# Shaping a nanobody against a Roadblock/LAMTOR2 domain

The target is a Roadblock/LAMTOR2 domain-containing protein from a Thermoplasmatota archaeon.

Target sequence: MEAIALTSKNGVPIASYMEREEENESFSTLSATIFGASEVIFSGFEKKNPNLVMGDSDDTVLLIRELGTNAVLSMLGDAEHKEELIDKIDEMVSEIDILQKASEIKEVLKK

Starting nanobody sequence: QVQLQESGGGLVQPGGSLRLSCAASGTNVRYAYLGWYRQAPGKERELVASIISDGSTDYAESVEGRFTISRDNVKNTLYLQMNSLKPEDTAMYYCRDFLLMSWGQGTQVTVSS

The site combines target strand residues I4, L6, I14 to Y17 and L73 with helical residues, including E21, N24 and several from M92 to V108. Numbering is sequential along each chain, without an antibody scheme. Structures and outcomes are all computed, so a prediction settles each round and nothing is measured. Each round mutates the incumbent, the best design so far, and is judged against it.

## Round 1

Problem: Would I regret ordering Y59F?

Solution: Not really; predicted binding is about unchanged, and the incumbent stays. Binder Y59, in CDR2, has no lasting contact, and phenylalanine only grazes target E104. The lost hydroxyl apparently contributes little.

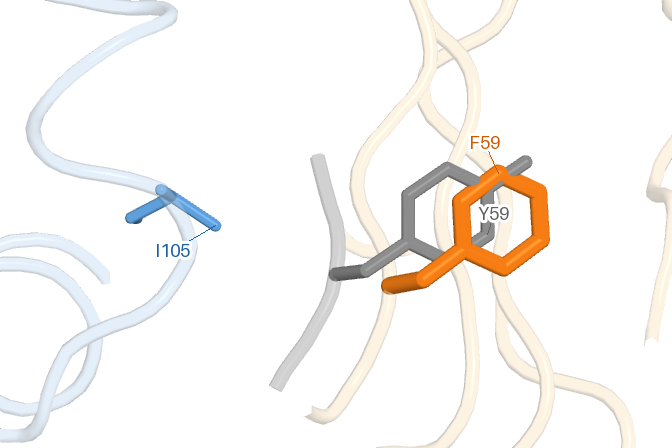
Y59F near target I105, with the old side chain gray, the new one orange and target residues blue. These views use one predicted model apiece and draw its polar contacts as dashes; the discussion ignores those that don't recur across predictions.

## Round 2

Problem: Would I52V bind any differently from the incumbent?

Solution: Hardly, by prediction, so it is not adopted. In CDR2, isoleucine lies against target I14 and V108, while the shorter valine keeps only I14. Binder R96 gains contact with target L99, perhaps offsetting the loss.

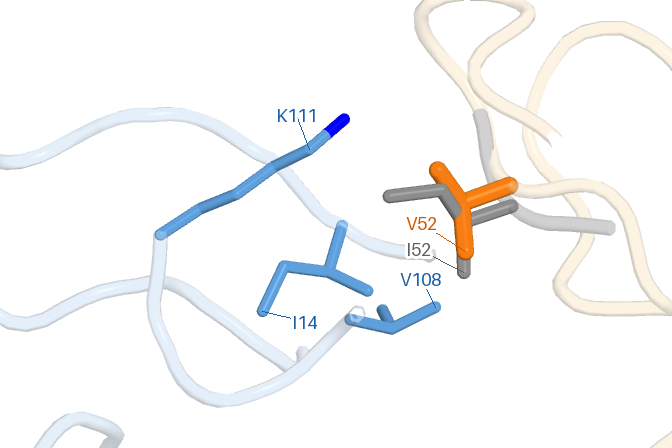
I52V with target I14, V108 and K111.

## Round 3

Problem: A32I + D58Y + L100I: keep or toss?

Solution: Toss; predicted binding is far worse. In the incumbent, A32 (CDR1) brushes target I14 and A15, D58 (CDR2) meets target I105, and L100 (CDR3) rests on target Y17. The variant cannot be placed reliably. Added bulk or branching may crowd the interface, but no single mutation can be blamed.

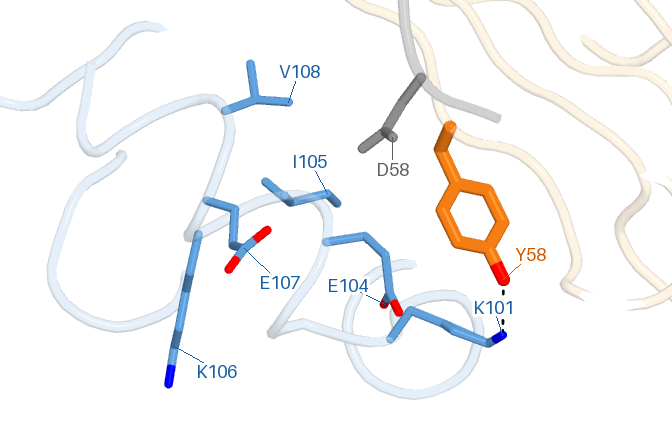
D58Y with target residues including E104, I105 and V108.

## Round 4

Problem: What is M101T likely to do to binding?

Solution: It is predicted to diminish it, so methionine stays. This CDR3 residue spans target M92 and E95, whereas threonine reaches only E95. Binder Y33 gains target I14 and binder R96 gains target L99, but these seem not to replace a long, flexible side chain lying along the helix.

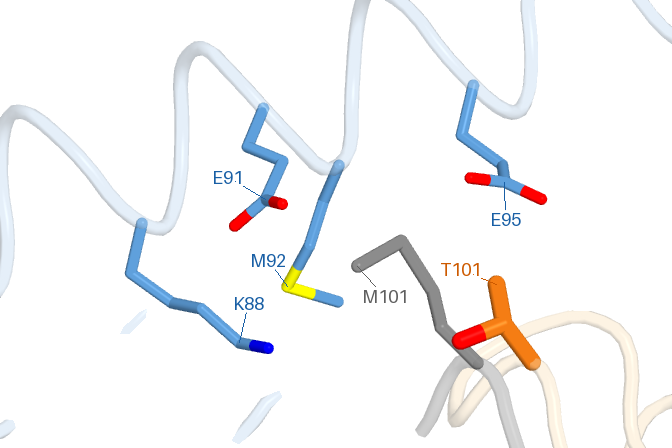
M101T with target K88, E91, M92 and E95.

## Round 5

Problem: If L99I were the only difference from the incumbent, would binding remain the same?

Solution: No, it is predicted to increase, and this becomes the incumbent. Binder position 99, in CDR3, trades target I4, A15 and S16 for L6, Y17 and I96. In CDR1, A32 now meets target Y17, while Y33 gains target I14 and a backbone hydrogen bond to Y17. Binder F98 loses target L99, and M101 loses target M92. Branching nearer the backbone may seat both loops better against the strand.

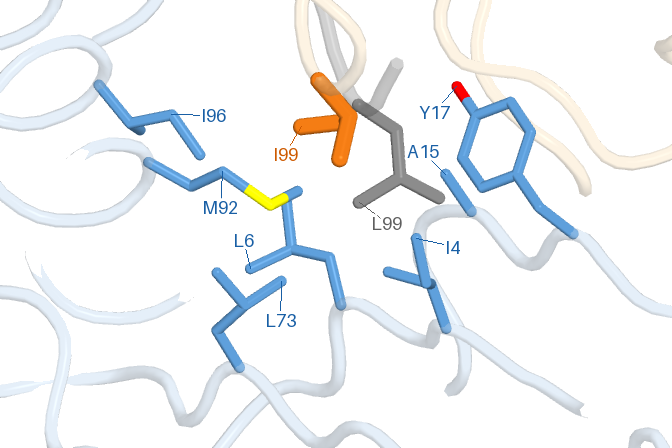
L99I with target residues including L6, Y17 and I96.

## Round 6

Problem: Does Y31D bind more tightly or more loosely than the incumbent?

Solution: Far more loosely, by prediction, and it is discarded. In CDR1, Y31 forms a backbone-to-backbone hydrogen bond with target S16 and lies against E21 and N24. The variant has no dependable pose. Aspartate removes the ring and would put a negative charge near target E21, both plausible penalties.

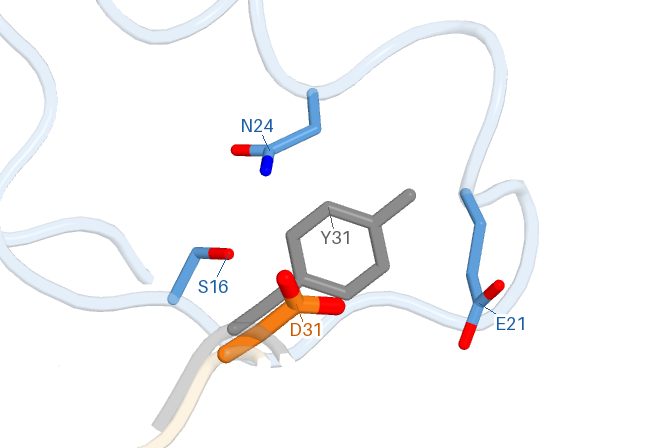
Y31D with target S16, E21 and N24.

## Round 7

Problem: Would I regret ordering N28F + Y33V + I99Y?

Solution: Probably; predicted binding is much worse, and the incumbent stays. In the incumbent, N28 (CDR1) hydrogen-bonds to target E21, Y33 covers target L6, I14, I105 and V108, and I99 sits against target L6, Y17 and I96. No credible complex emerges for the variant. Losing a polar group, shrinking position 33 and enlarging position 99 could each contribute.

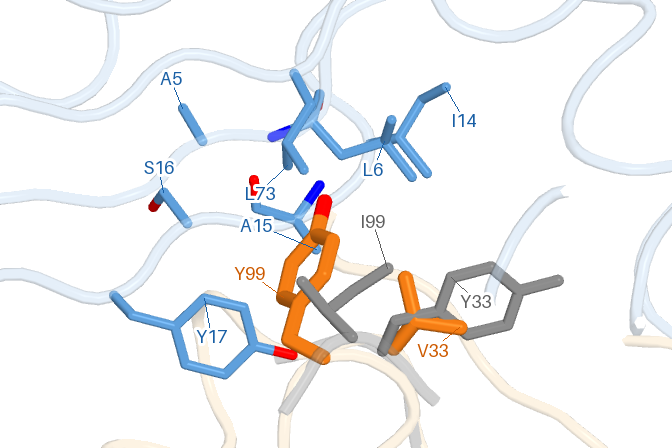
I99Y and Y33V laid onto the earlier design's pose, with target residues including L6, I14 and Y17.

## Round 8

Problem: Would I99V bind any differently from the incumbent?

Solution: Essentially no differently, by prediction, so isoleucine stays. Valine keeps target L6 and Y17 but lets go of I96. Binder M101 gains target E91 and M92, while binder R96 loses a salt bridge with target E104. Valine shares isoleucine's branching, which may matter more here than length.

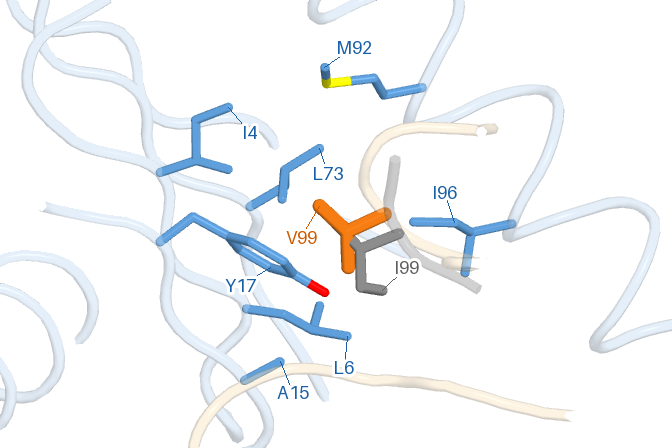
I99V with target residues including L6, Y17 and I96.

## Round 9

Problem: S53V + I99M + M101G: keep or toss?

Solution: Toss; predicted binding falls sharply. In CDR2, V53 keeps serine's backbone hydrogen bond with target I14 and adds packing there. Binder M99 exchanges target I96 for L73. Glycine gives up methionine's contacts with target E95, I96 and L99, and binder R96 loses its salt bridge to target E104. Uncovering the helix fits round 4, though the mutations' effects cannot be separated.

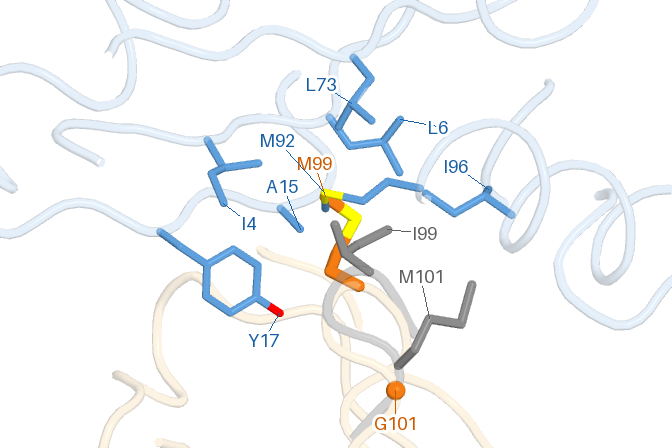
I99M and M101G with target residues including L6, L73, M92 and I96.

## Round 10

Problem: What is Y33H + D54E + D58H likely to do to binding?

Solution: It is expected to weaken it, so the incumbent stands. H33 keeps target I14, I105 and the backbone bond to Y17, but loses L6 and V108. In CDR2, position 54 goes from brushing target K111 to contacting V12 and P13, with a backbone bond to P13, and S53 gains packing on target I14. Position 58 remains peripheral. A smaller, more polar ring on a hydrophobic patch is a plausible but unisolated cause.

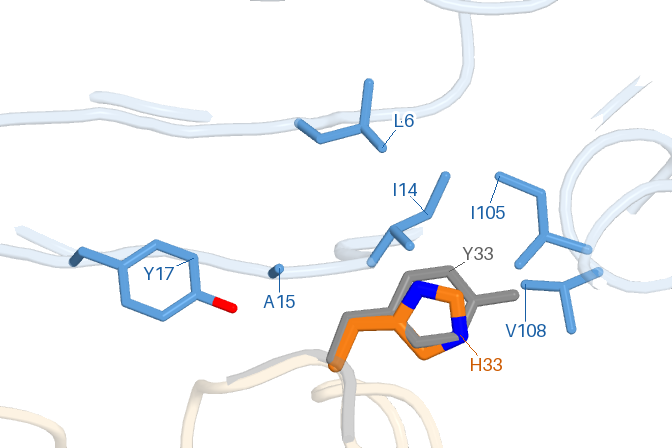
Y33H with target residues including L6, I14, I105 and V108.

## Round 11

Problem: If A32S were the only difference from the incumbent, would binding remain the same?

Solution: No, it is predicted to decrease, and alanine stays. Both residues touch target Y17, so the contacts do not explain the drop. A hydroxyl may be costly to bury here.

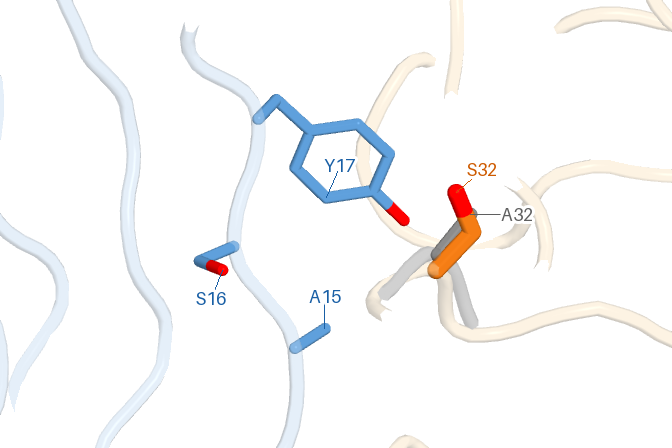
A32S with target A15, S16 and Y17.

## Round 12

Problem: Does Y33L bind more tightly or more loosely than the incumbent?

Solution: Much more loosely, by prediction, so it is dropped. Leucine keeps the backbone bond to target Y17 but loses tyrosine's packing on L6, I14, I105 and V108. Binder R96 loses target L99 and E104, although S53 gains a hydrogen bond to the backbone of target I14. Hydrophobicity alone seems insufficient; spanning strand and helix may take a broad ring.

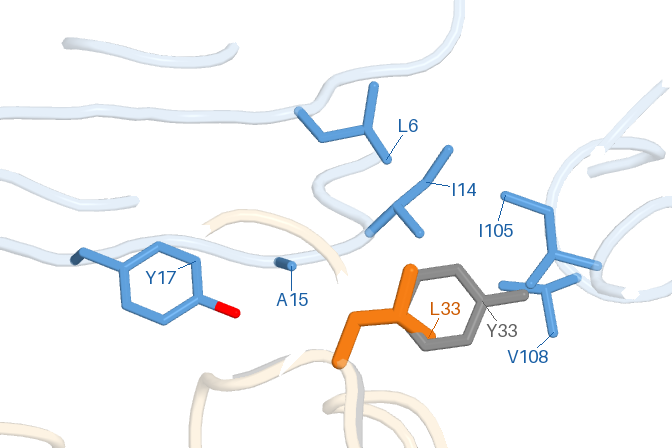
Y33L with target residues including L6, I14, I105 and V108.

## Round 13

Problem: Would I regret ordering T27I?

Solution: No; predicted binding improves, and this becomes the incumbent. Both threonine and isoleucine at this CDR1 position touch target Y17, so no new partner explains the gain. A larger nonpolar side chain may cover that ring better.

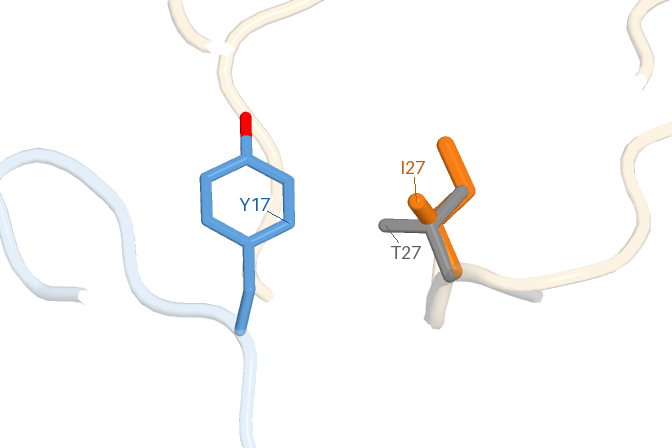
T27I with target Y17.

## Round 14

Problem: Would Y33F + D58N + I99V bind any differently from the incumbent?

Solution: Yes, it is predicted to bind more strongly, and all three are carried forward. In the outgoing incumbent, Y33 touches target I14 and I105 and hydrogen-bonds to the K106 backbone. F33 instead covers target L6, I105 and V108, retaining the backbone bond to Y17. Position 58 moves from target K106 to glancing contact with E107 and V108. V99 again loses target I96, and binder M101 loses target L99.

I99V alone was neutral on an earlier incumbent. That hints at the less polar ring, or the removal of a negative charge near target E107, but neither is isolated.

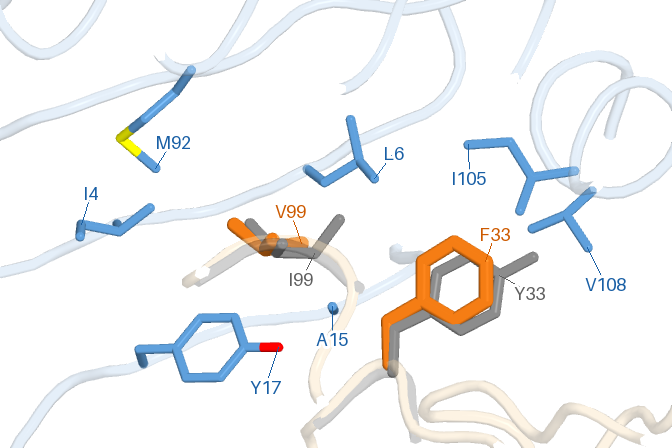
Y33F and I99V with target residues including L6, Y17, I105 and V108.

## Round 15

Problem: Y31H: keep or toss?

Solution: Either; predicted binding is about the same, so tyrosine stays. Histidine preserves the backbone bond with target S16 and replaces packing on E21 and N24 with a hydrogen bond to N24. Unlike aspartate, it offers a ring without a negative charge, which may be enough.

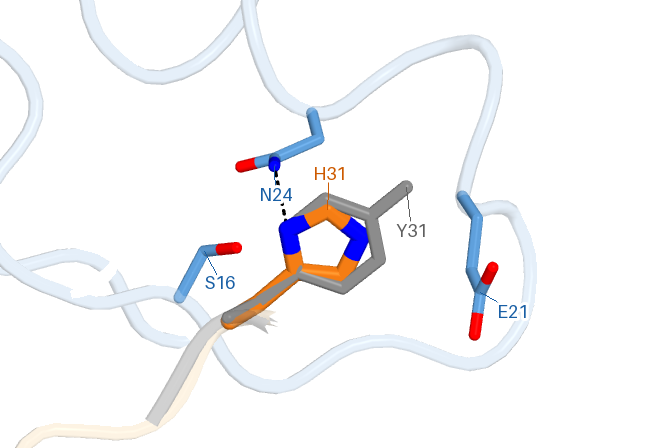
Y31H with target S16, E21 and N24.

## Round 16

Problem: What is A32Y likely to do to binding?

Solution: It is predicted to diminish it greatly, so alanine stays. Alanine sits against target Y17, whereas the variant finds no trustworthy pose. There is probably no room for a ring where CDR1 meets the strand.

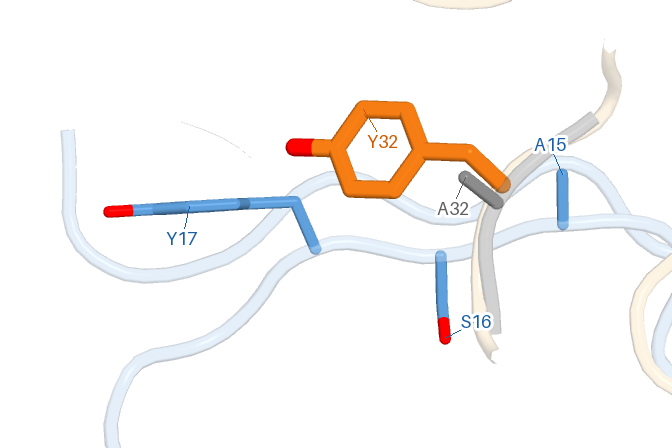
A32Y with target A15, S16 and Y17.

## The best design

The round 14 design is best overall, carrying T27I + Y33F + D58N + L99V relative to the start. Its modelled interface is confident, and its predicted binding is far better than the starting nanobody's.

Final sequence: QVQLQESGGGLVQPGGSLRLSCAASGINVRYAFLGWYRQAPGKERELVASIISDGSTNYAESVEGRFTISRDNVKNTLYLQMNSLKPEDTAMYYCRDFVLMSWGQGTQVTVSS

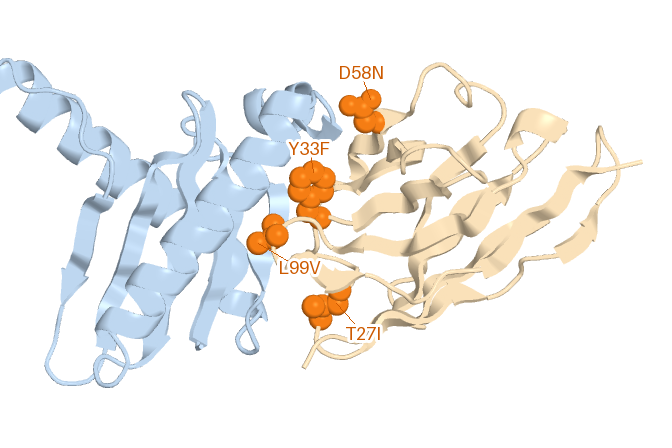
The final complex, with the target pale blue, the binder pale orange and side chains that differ from the start as orange spheres.

## What this target wants

The predictions favor backbone hydrogen bonds from binder positions 31, 33 and 53 to target S16, Y17 and I14, surrounded by well-fitted nonpolar side chains. Target Y17 is the hub, touched by binder I27, A32, D97, V99 and L100. At the edges, binder N28 hydrogen-bonds to target E21 and binder D54 forms a salt bridge with target K111, though neither is tested alone.

On the binder, they favor phenylalanine or tyrosine at 33 to span target L6, I105 and V108, isoleucine or valine at 99, and isoleucine at 27. Position 32 does best with alanine, 31 accepts tyrosine or histidine, and 101 prefers methionine along the helix. Positions 52 and 59 tolerate the conservative changes tried.

The predictions argue against aspartate at binder position 31, a hydroxyl or bulk at 32, losing the six-membered ring at 33, and shortening the side chain at 101.